The target is a galectin from an amniote, one of a family of proteins known for binding β-galactoside sugars. The chain modeled here may be a single domain of it.

Target sequence: CSQNWTAPPFCNQGQRPHPASLSLISFISFNSLSACFFSLFPRFHINLKAGQDIALHINPRGQEQIVVRNSFLNGSWGPEERELPFNPFQPGQYFELSIRCGNHRFKVYVNGQPFFNYAHRYRNFPQIDTLQIDGDVVLSYIQC

The site is a patch of strand residues, R100, G102, R105, K107, Y109, Q113, P114, F116 and N117, bordered by loop residues E83, P85, F86, N103 and H104. It combines a strongly basic center with a flatter, partly nonpolar edge around the prolines.

The binder is a nanobody, numbered sequentially along the chain shown rather than by an antibody scheme.

Starting binder sequence: EVQLVESGGGLVQAGGSLRLSCVASGIISDDATLAWYRQPPGNERDWVATIDDEDIEYADSVKGRFTVSRDNAKNTLYLQMNSLEPEDTATYYCWDEDNAIWGQGTLVTVSS

A model of the two together, with the target as the first chain:
């Protein structure tokens, strides 16, 4: 599941962001994801989906200095998770977000260091087949 | 309420070793994600190492020199620091990701 959105594989200085709104990417099975983002004012979300269920919803909110995580299962949202060891999202900077699917949890990294974990609520996580990215962000690179 | 208390910091010469401990006052599940961070004087906290029931991971700057481990029966997280360098001088904090709790920190000073 590799997709190059007309940019090189690195989030680096000198890369001009490409306009993007909704990005929807399908894959046979989810194992890992790395993506490079740029935003002047980060407010966007990333969904890992299986059908109508959202196994992991990641919603950075730069103005509020929080990153909300949740799941949408069987038609309803669960409890939100908001706690972080640090806030990596600075306006106008590139960042690389990586998500690995472990046996008990998603492991999420930013710029190569651990960011947060998210215990599986959607137990059939090998059935995750869709990535959705939307909001005030430009996606410059993605690799699955 | 879970509280985390670090100990074992102190002054050590370059090339020396220290072992830090982080003791939890409440129950920490066997699959919890626990980590060490450090804050050099005048700088932000930097990630050092993370341990859970599946993986152990280290920052590149400490890989090969530091070893994290846990003793679930004692609710204790350890950091064995070998081949210490002056750049390792920092206040070391333990972090319980599941409960989103920081310890109070223990100071390590490495003299040249």
């Amino acid at each position: 599941c590799s997709q190059n959105w007309t940019a090189p594989p690195f989030c680096n200085q000198g890369q001009r962001p490409h306009p993007a709104s909704l990005s929807l990417i399908s894959f046979i099975s989810f194992n890992s994801l790395s993506a490079c983002f740029f935003s002047l004012f980060p407010r966007f979300h990333i969904n890992l989906k299986a059908g109508q269920d959202i196994a992991l919803h990641i919603n950075p909110r730069g103005q509020e200095q929080i990153v909300v995580r949740n799941s949408f299962l069987n038609g309803s949202w669960g409890p939100e998770e908001r706690e972080l060891p640090f806030n990596p999202f600075q306006p106008g900077q590139y960042f690389e977000l990586s998500i690995r699917c472990g046996n008990h949890r998603f492991k999420v990294y930013v710029n190569g260091q651990p960011f947060f974990n998210y215990a599986h609520r959607y137990r059939n996580f090998p059935q995750i087949d869709t990535l959705q990215i939307d909001g005030d962000v430009v996606l410059s690179y993605i690799q699955c | 309420e879970v509280q985390l208390v670090e100990s074992g910091g102190g002054l050590v010469q370059a090339g020396g070793s220290l072992r830090l401990s982080c003791v939890a006052s409440g129950i920490i599940s066997d699959d919890a994600t626990l980590a060490w961070y450090r804050q050099p004087p005048g700088n932000e906290r930097d990630w050092v190492a993370t341990i859970d029931d599946e993986d152990i991971e280290y920052a590149d700057s400490v890989k090969g020199r530091f070893t994290v481990s846990r003793d679930n029966a004692k609710n204790t997280l350890y950091l064995q620091m070998n081949s210490l360098e002056p750049e390792d001088t920092a206040t070391y904090y333990c972090w319980d990701e599941d409960n989103a709790i920081w310890g109070q920190g223990t100071l390590v000073t490495v003299s040249s």

In the starting model, four CDR2 acids, D52, D53, E54 and D55, form salt bridges among the target's R100, R105 and K107, and E57 adds another to R100. T33 in CDR1 and E97 in CDR3 reach N117. Framework residues Y37 and W102, with W95 in CDR3, pack against P85, while W47 covers Q113 and P114. Structures and binding changes alike are computed, by a model that scores predicted interfaces; nothing here is measured.

Q: The first step makes the mutation D31->W in CDR1. D31 touches the target only through its backbone, which hydrogen-bonds to R105. What does a large aromatic side chain do here?

A: Predicted affinity rises, and W31 joins the template. The backbone hydrogen bond to R105 stays, and the new side chain packs on the target's H104. The likely gain is that added contact, which the aspartate side chain did not make.

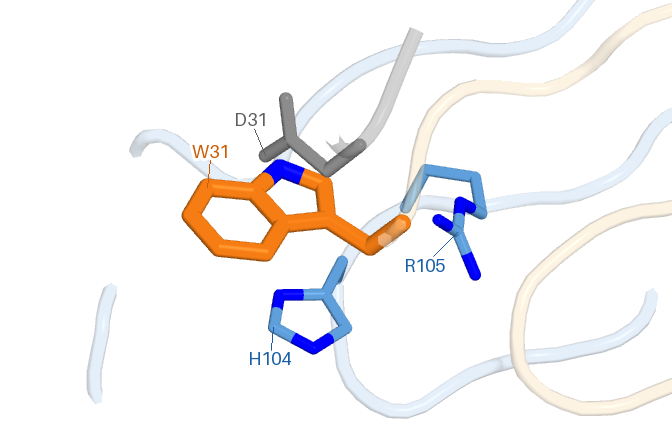
Close-up of D31->W, with the old side chain in gray, the new one in orange and the target's H104 and R105 in blue. Dashes in these pictures mark polar contacts in a single prediction; some don't hold up in repeat predictions, and the text doesn't count them.

Q: Three mutations come together: T50->N and E57->L in CDR2, and D98->S in CDR3. T50 only grazes P114, E57 has a salt bridge to R100 and a hydrogen bond and packing on Y109, and D98 has no steady contact. How does the trio fare?

A: It is predicted to be beneficial, and all three mutations enter the template. N50 now packs on P114, while L57 makes only slight contact with Y109 and P114, and S98 still touches nothing steadily. E54 also loses contacts with G102 and N103. The contacts don't explain the gain, and nothing here shows which mutation earns it.

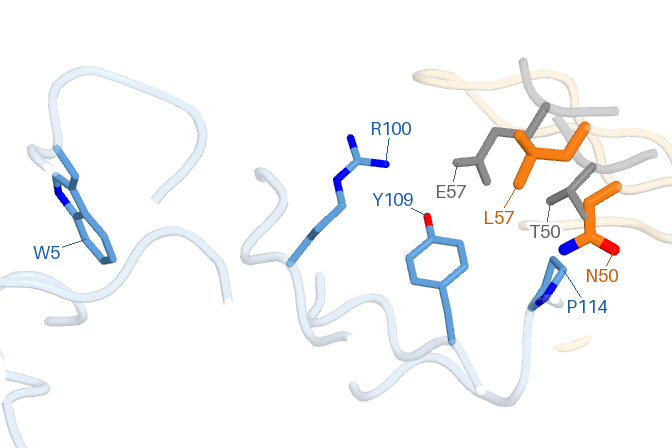
Close-up of T50->N and E57->L, with the target's R100, Y109 and P114 among the residues drawn.

Q: Next is D55->E in CDR2. D55 forms salt bridges with R100 and K107. What happens when the charge stays and the side chain grows longer?

A: The mutation is computed to be favorable, so E55 becomes part of the template. Both salt bridges remain and a hydrogen bond to Y109 appears, although E54 loses its hydrogen bond to the backbone of N103. The extra reach of glutamate probably lets it serve Y109 as well as the basic pair.

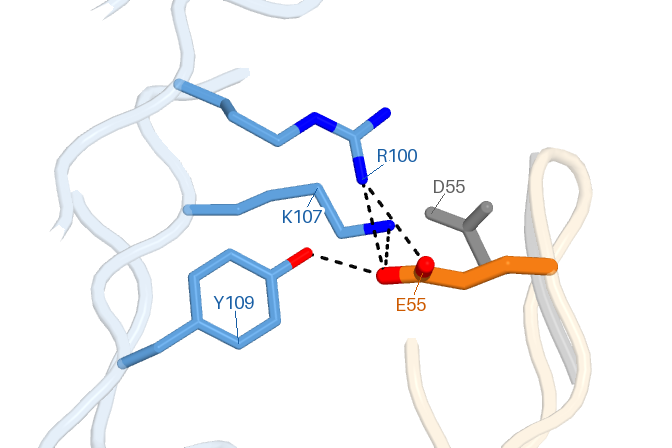
Close-up of D55->E beside the target's R100, K107 and Y109.

Q: N50->D follows, in CDR2. N50 packs on P114. Can an acid take its place?

A: This variant scores far below the template, which stays unchanged. The model gives no dependable placement for D50, so its contacts can't be read. One plausible reason is that a charged group gains little beside nonpolar P114.

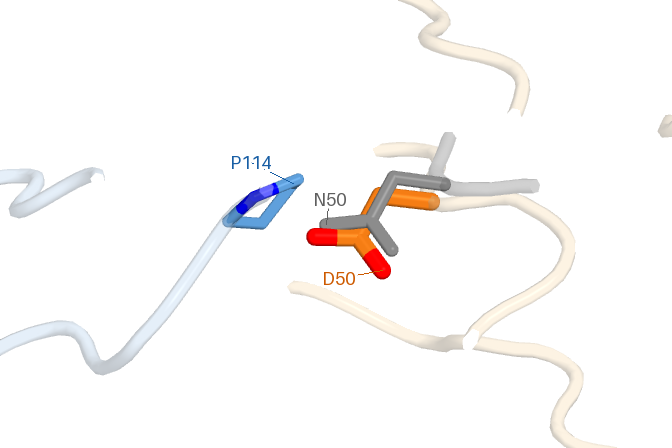
Close-up of N50->D, with the target's P114.

Q: This step combines W31->S in CDR1, L57->Y in CDR2 and A100->E in CDR3. W31 packs on H104 and R105 and keeps its backbone hydrogen bond to R105, L57 packs on P114, and A100 packs on E83. What is the joint effect?

A: Together they are predicted to be strongly deleterious, and the template is kept. The complex is not modeled reliably enough to assign new contacts. Placing E100 near the target's own acid, E83, may invite repulsion, but the three effects can't be separated.

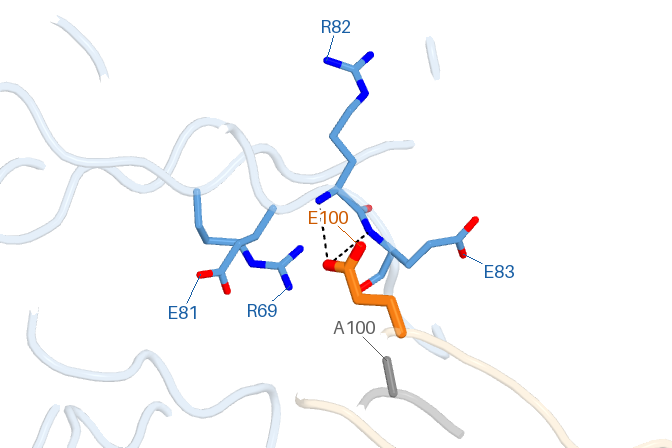
Close-up of A100->E, with the target's R69, E81, R82 and E83.

Q: Now W31->Q in CDR1, E54->Y in CDR2 and W95->Q in CDR3 are made at once. W31 contacts H104 and R105, E54 forms salt bridges with R100, R105 and K107, and W95 packs on P85. Do polar and aromatic replacements serve?

A: Predicted affinity falls sharply, and the template does not move. No interface emerges that can be trusted in detail. Tyrosine lacks the negative charge that E54 offers three basic residues, a likely part of the loss, though the other two mutations may contribute.

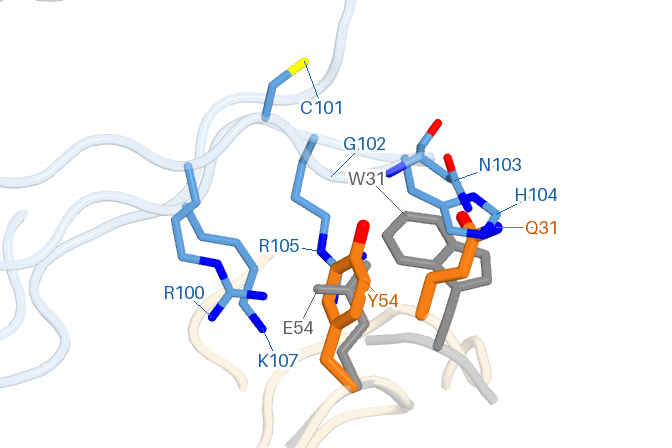
Close-up of W31->Q and E54->Y laid onto the earlier design's pose, with the target's R100, R105 and K107 among the residues drawn.

Q: W31->I is tried alone in CDR1. W31 packs on H104 and R105, with its backbone hydrogen-bonded to R105. Is the aromatic ring needed?

A: The mutation is predicted to be neutral, and W31 stays in the template. I31 still packs on H104 and keeps the backbone hydrogen bond, losing only the packing on R105. A smaller nonpolar side chain apparently covers H104 well enough.

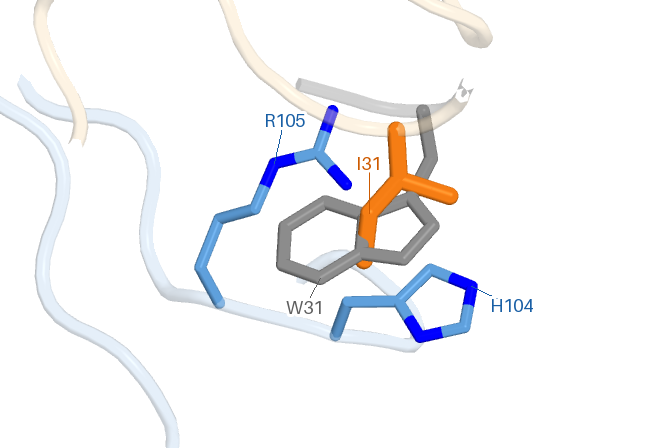
Close-up of W31->I, with the target's H104 and R105.

Q: In CDR2, D53->G removes a side chain whose salt bridge goes to R105. Can its neighbors make up for it?

A: It is predicted to bind much worse, so the template keeps D53. G53 has no steady contact. E55 now packs on K107, L57 on Y109 and W95 on L84, yet these gains don't compensate. Losing a negative charge that pairs with R105 is the likely cause.

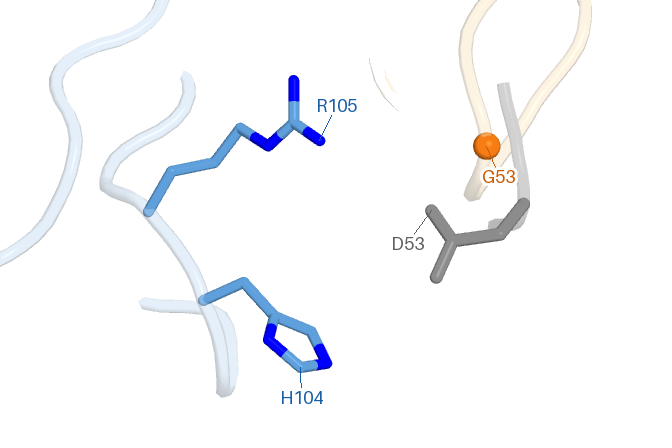
Close-up of D53->G, with the target's H104 and R105.

Q: T33->A in CDR1 joins D52->L and E54->N in CDR2. T33 hydrogen-bonds to N117, D52 forms salt bridges with R105 and K107, and E54 does so with R100, R105 and K107. What follows from changing all three?

A: The set is computed to be highly unfavorable, and the template stands. The predicted complex is too uncertain to show what replaces the old contacts. Two acids facing basic residues are gone, which probably hurts, but the share due to T33->A is unknown.

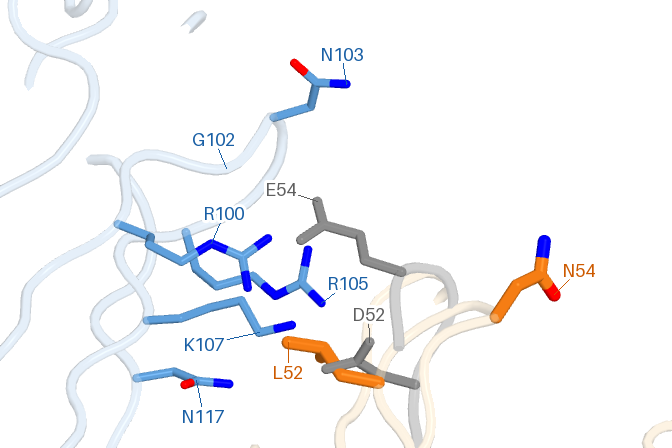
Close-up of D52->L and E54->N laid onto the earlier design's pose, with the target's R100, R105 and K107 among the residues drawn.

Q: Here W31->S, N50->T and E97->M change one residue in each CDR. W31 contacts H104 and R105, N50 packs on P114, and E97 packs on N117 and hydrogen-bonds to both its side chain and its backbone. Can methionine's nonpolar contact replace those polar ones?

A: This combination scores far below the template, which is retained. S31 has only a marginal contact with R105, and T50 still packs on P114. M97 packs on P114, F115 and F116, and L57 gains packing on Y109. Methionine can't form the side-chain hydrogen bonds E97 gave N117, a likely cost, although W31->S may share the blame.

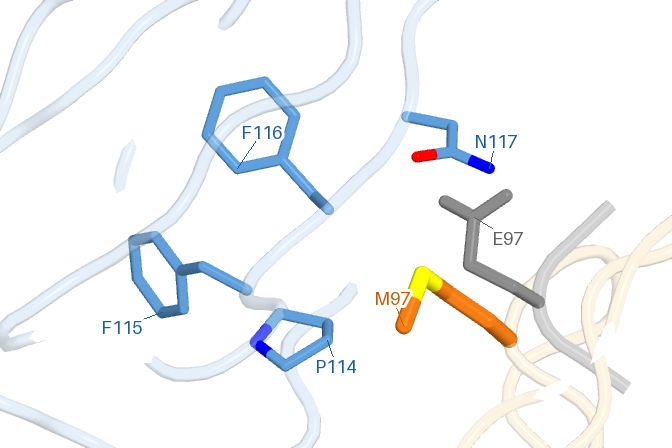
Close-up of E97->M, with the target's P114, F115, F116 and N117.

Q: N50->H and D52->P in CDR2 are paired with A100->D in CDR3. N50 packs on P114, D52 forms salt bridges with R105 and K107, and A100 packs on E83. How does this mix do?

A: It is predicted to bind much worse, and nothing is carried forward. The model offers no clear view of the new contacts. Proline cannot supply the charge D52 gives R105 and K107, a probable contributor among three candidates.

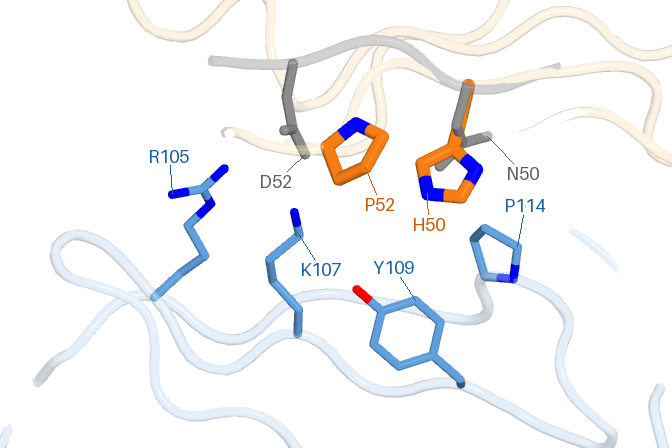
Close-up of N50->H and D52->P laid onto the earlier design's pose, with the target's R105, K107, Y109 and P114.

Q: W31->T puts a small polar residue in CDR1, where W31 packs on H104 and R105 and its backbone hydrogen-bonds to R105. Is that too small?

A: Predicted affinity barely changes, and the template keeps W31. T31 still packs on H104, but the contacts with R105 disappear, while W95 gains packing on L84. Contact with H104 may be enough at this position.

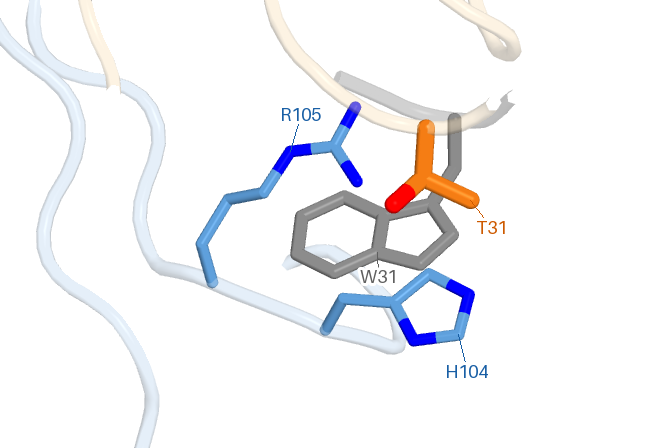
Close-up of W31->T, with the target's H104 and R105.

Q: W31->D in CDR1 comes with D52->Y and E54->D in CDR2. W31 packs on H104 and R105, and D52 and E54 form salt bridges with the basic residues, E54 reaching R100 as well as R105 and K107. What does this exchange do?

A: The trio is predicted to be severely deleterious, leaving the template as it was. Its contacts cannot be assigned with confidence. D52->Y removes a negative charge and E54->D shortens an acid, so either could weaken the salt bridges, but the step doesn't isolate them.

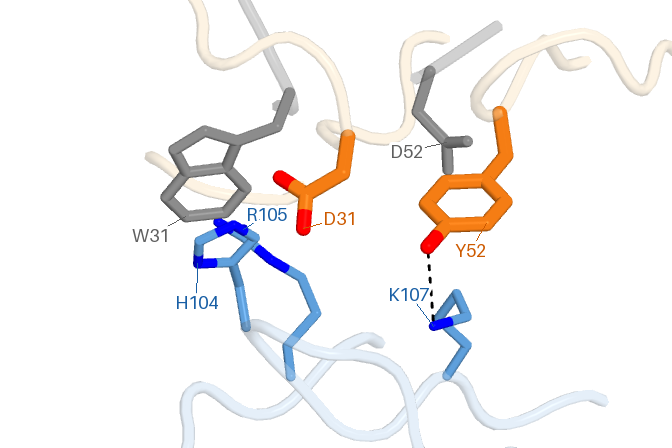
Close-up of W31->D and D52->Y, with the target's H104, R105 and K107.

Q: D52->I is made alone in CDR2. D52 forms salt bridges with R105 and K107. Would a nonpolar side chain do?

A: No, by this prediction: affinity falls steeply, and D52 remains in the template. No reliable set of contacts is available for I52. Isoleucine has no charge to offer two basic residues, which is the likely reason.

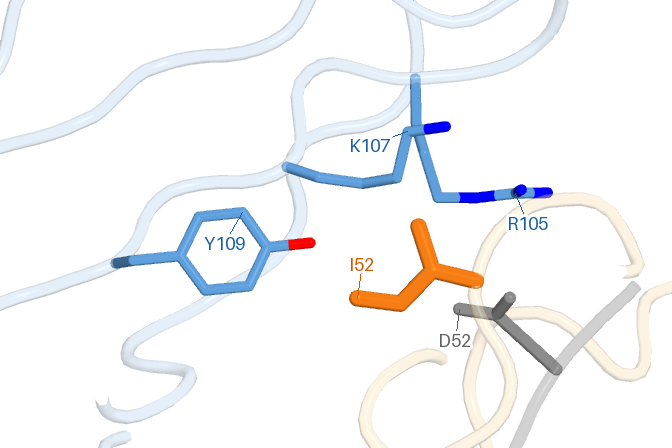
Close-up of D52->I, with the target's R105, K107 and Y109.

Q: D52->E keeps the negative charge that faces R105 and K107 and lengthens the side chain. Does charge alone satisfy this position?

A: Apparently not, as the mutation is computed to be very unfavorable and the template keeps aspartate. The modeled interface is not secure enough to show why. Since charge is preserved, the added size is the likely problem.

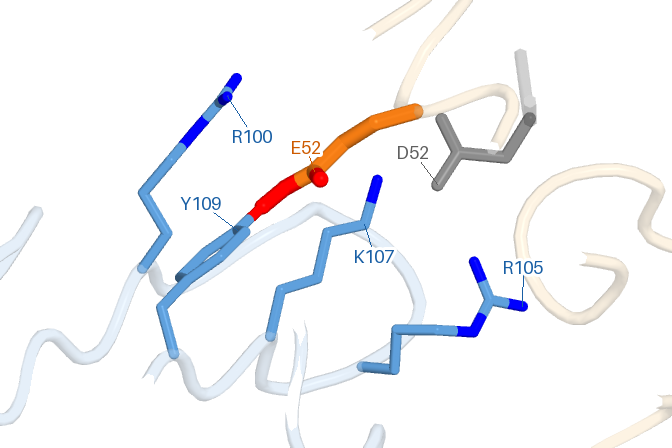
Close-up of D52->E, with the target's R100, R105, K107 and Y109.

Q: Three CDR2 mutations arrive together: N50->I, D52->A and E54->R. N50 packs on P114, while D52 and E54 hold salt bridges across R100, R105 and K107. What becomes of the basic patch's partners?

A: The variant scores far below the template, which is unchanged. Its binding arrangement remains unresolved. E54->R sets a positive charge where three basic residues had an acid, so repulsion is a reasonable suspect, alongside the charge lost with D52.

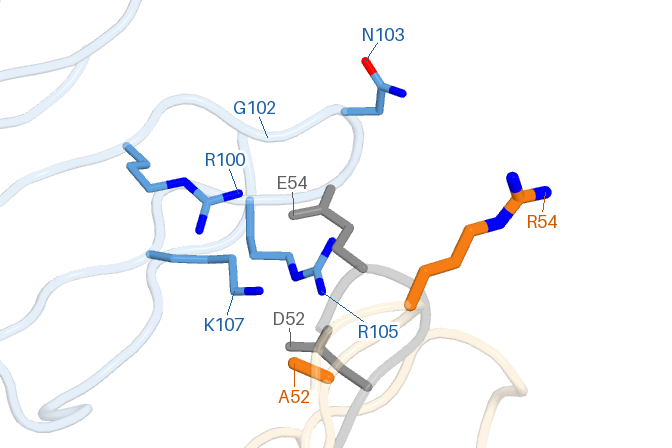
Close-up of D52->A and E54->R laid onto the earlier design's pose, with the target's R100, R105 and K107 among the residues drawn.

Q: W31->D in CDR1, E55->D in CDR2 and E97->Q in CDR3 are combined. W31 contacts H104 and R105, E55 has salt bridges to R100 and K107 plus a hydrogen bond to Y109, and E97 packs on and hydrogen-bonds to N117. Do these close relatives and reversions hold up?

A: They are predicted to bind much worse together, and the template is kept. The new contacts can't be read with confidence. The first two mutations undo changes that each scored better alone, but how much E97->Q adds is unknown.

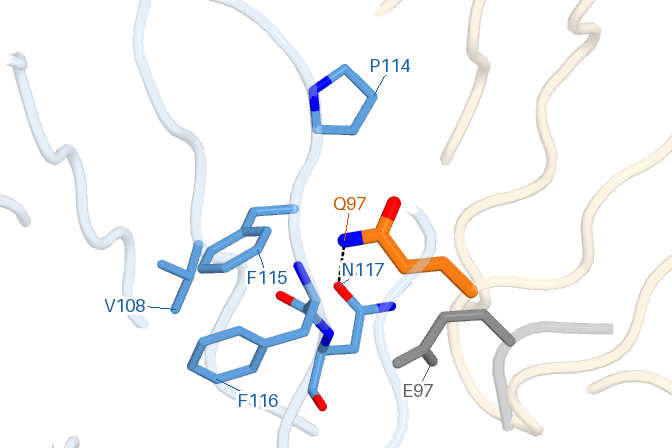
Close-up of E97->Q, with the target's P114, F115, F116 and N117 among the residues drawn.

Q: Which design stands as the overall best, and what does its interface look like?

A: It is the template reached with D55->E, carrying D31->W, T50->N, D55->E, E57->L and D98->S. Its predicted affinity is far above the start's, and its interface is modeled with confidence.

Final binder sequence: EVQLVESGGGLVQAGGSLRLSCVASGIISDWATLAWYRQPPGNERDWVANIDDEEILYADSVKGRFTVSRDNAKNTLYLQMNSLEPEDTATYYCWDESNAIWGQGTLVTVSS

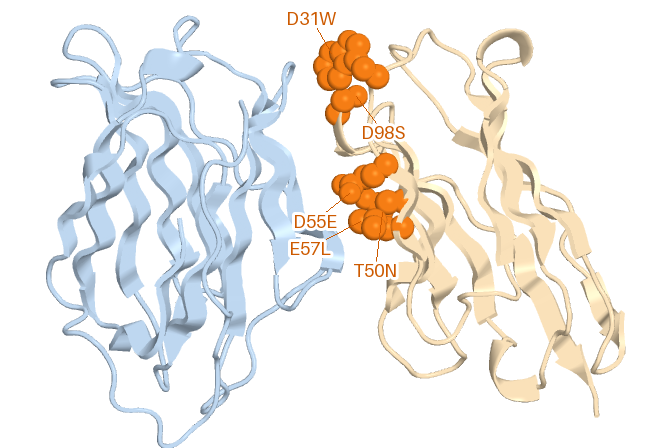
The whole final complex, with the target in pale blue, the binder in pale orange and the side chains that differ from the start as orange spheres.

Q: What does this target want from a binder?

A: The predictions favor a cluster of acids in CDR2 facing the target's R100, R105 and K107. D52 has the firmest case: isoleucine and even glutamate fail there alone, so both charge and size seem to matter. D53 should stay acidic, since glycine is costly. At position 55, glutamate is preferred to aspartate. E54 looks important, but its replacements were tested only alongside others.

Around this cluster, position 31 favors a side chain that packs on H104; tryptophan, isoleucine and threonine score about alike. Position 50 suits uncharged asparagine against P114, and aspartate should be avoided. L57 came in with a beneficial group, so its own value is unsettled. Keeping E97 for N117, T33 for N117, W95 for P85 and A100 beside E83 is prudent, though their replacements were never tested alone. Y37, W47 and W102 also contact the target but were never varied. Above all, avoid stripping negative charge from the CDR2 residues that face the basic patch.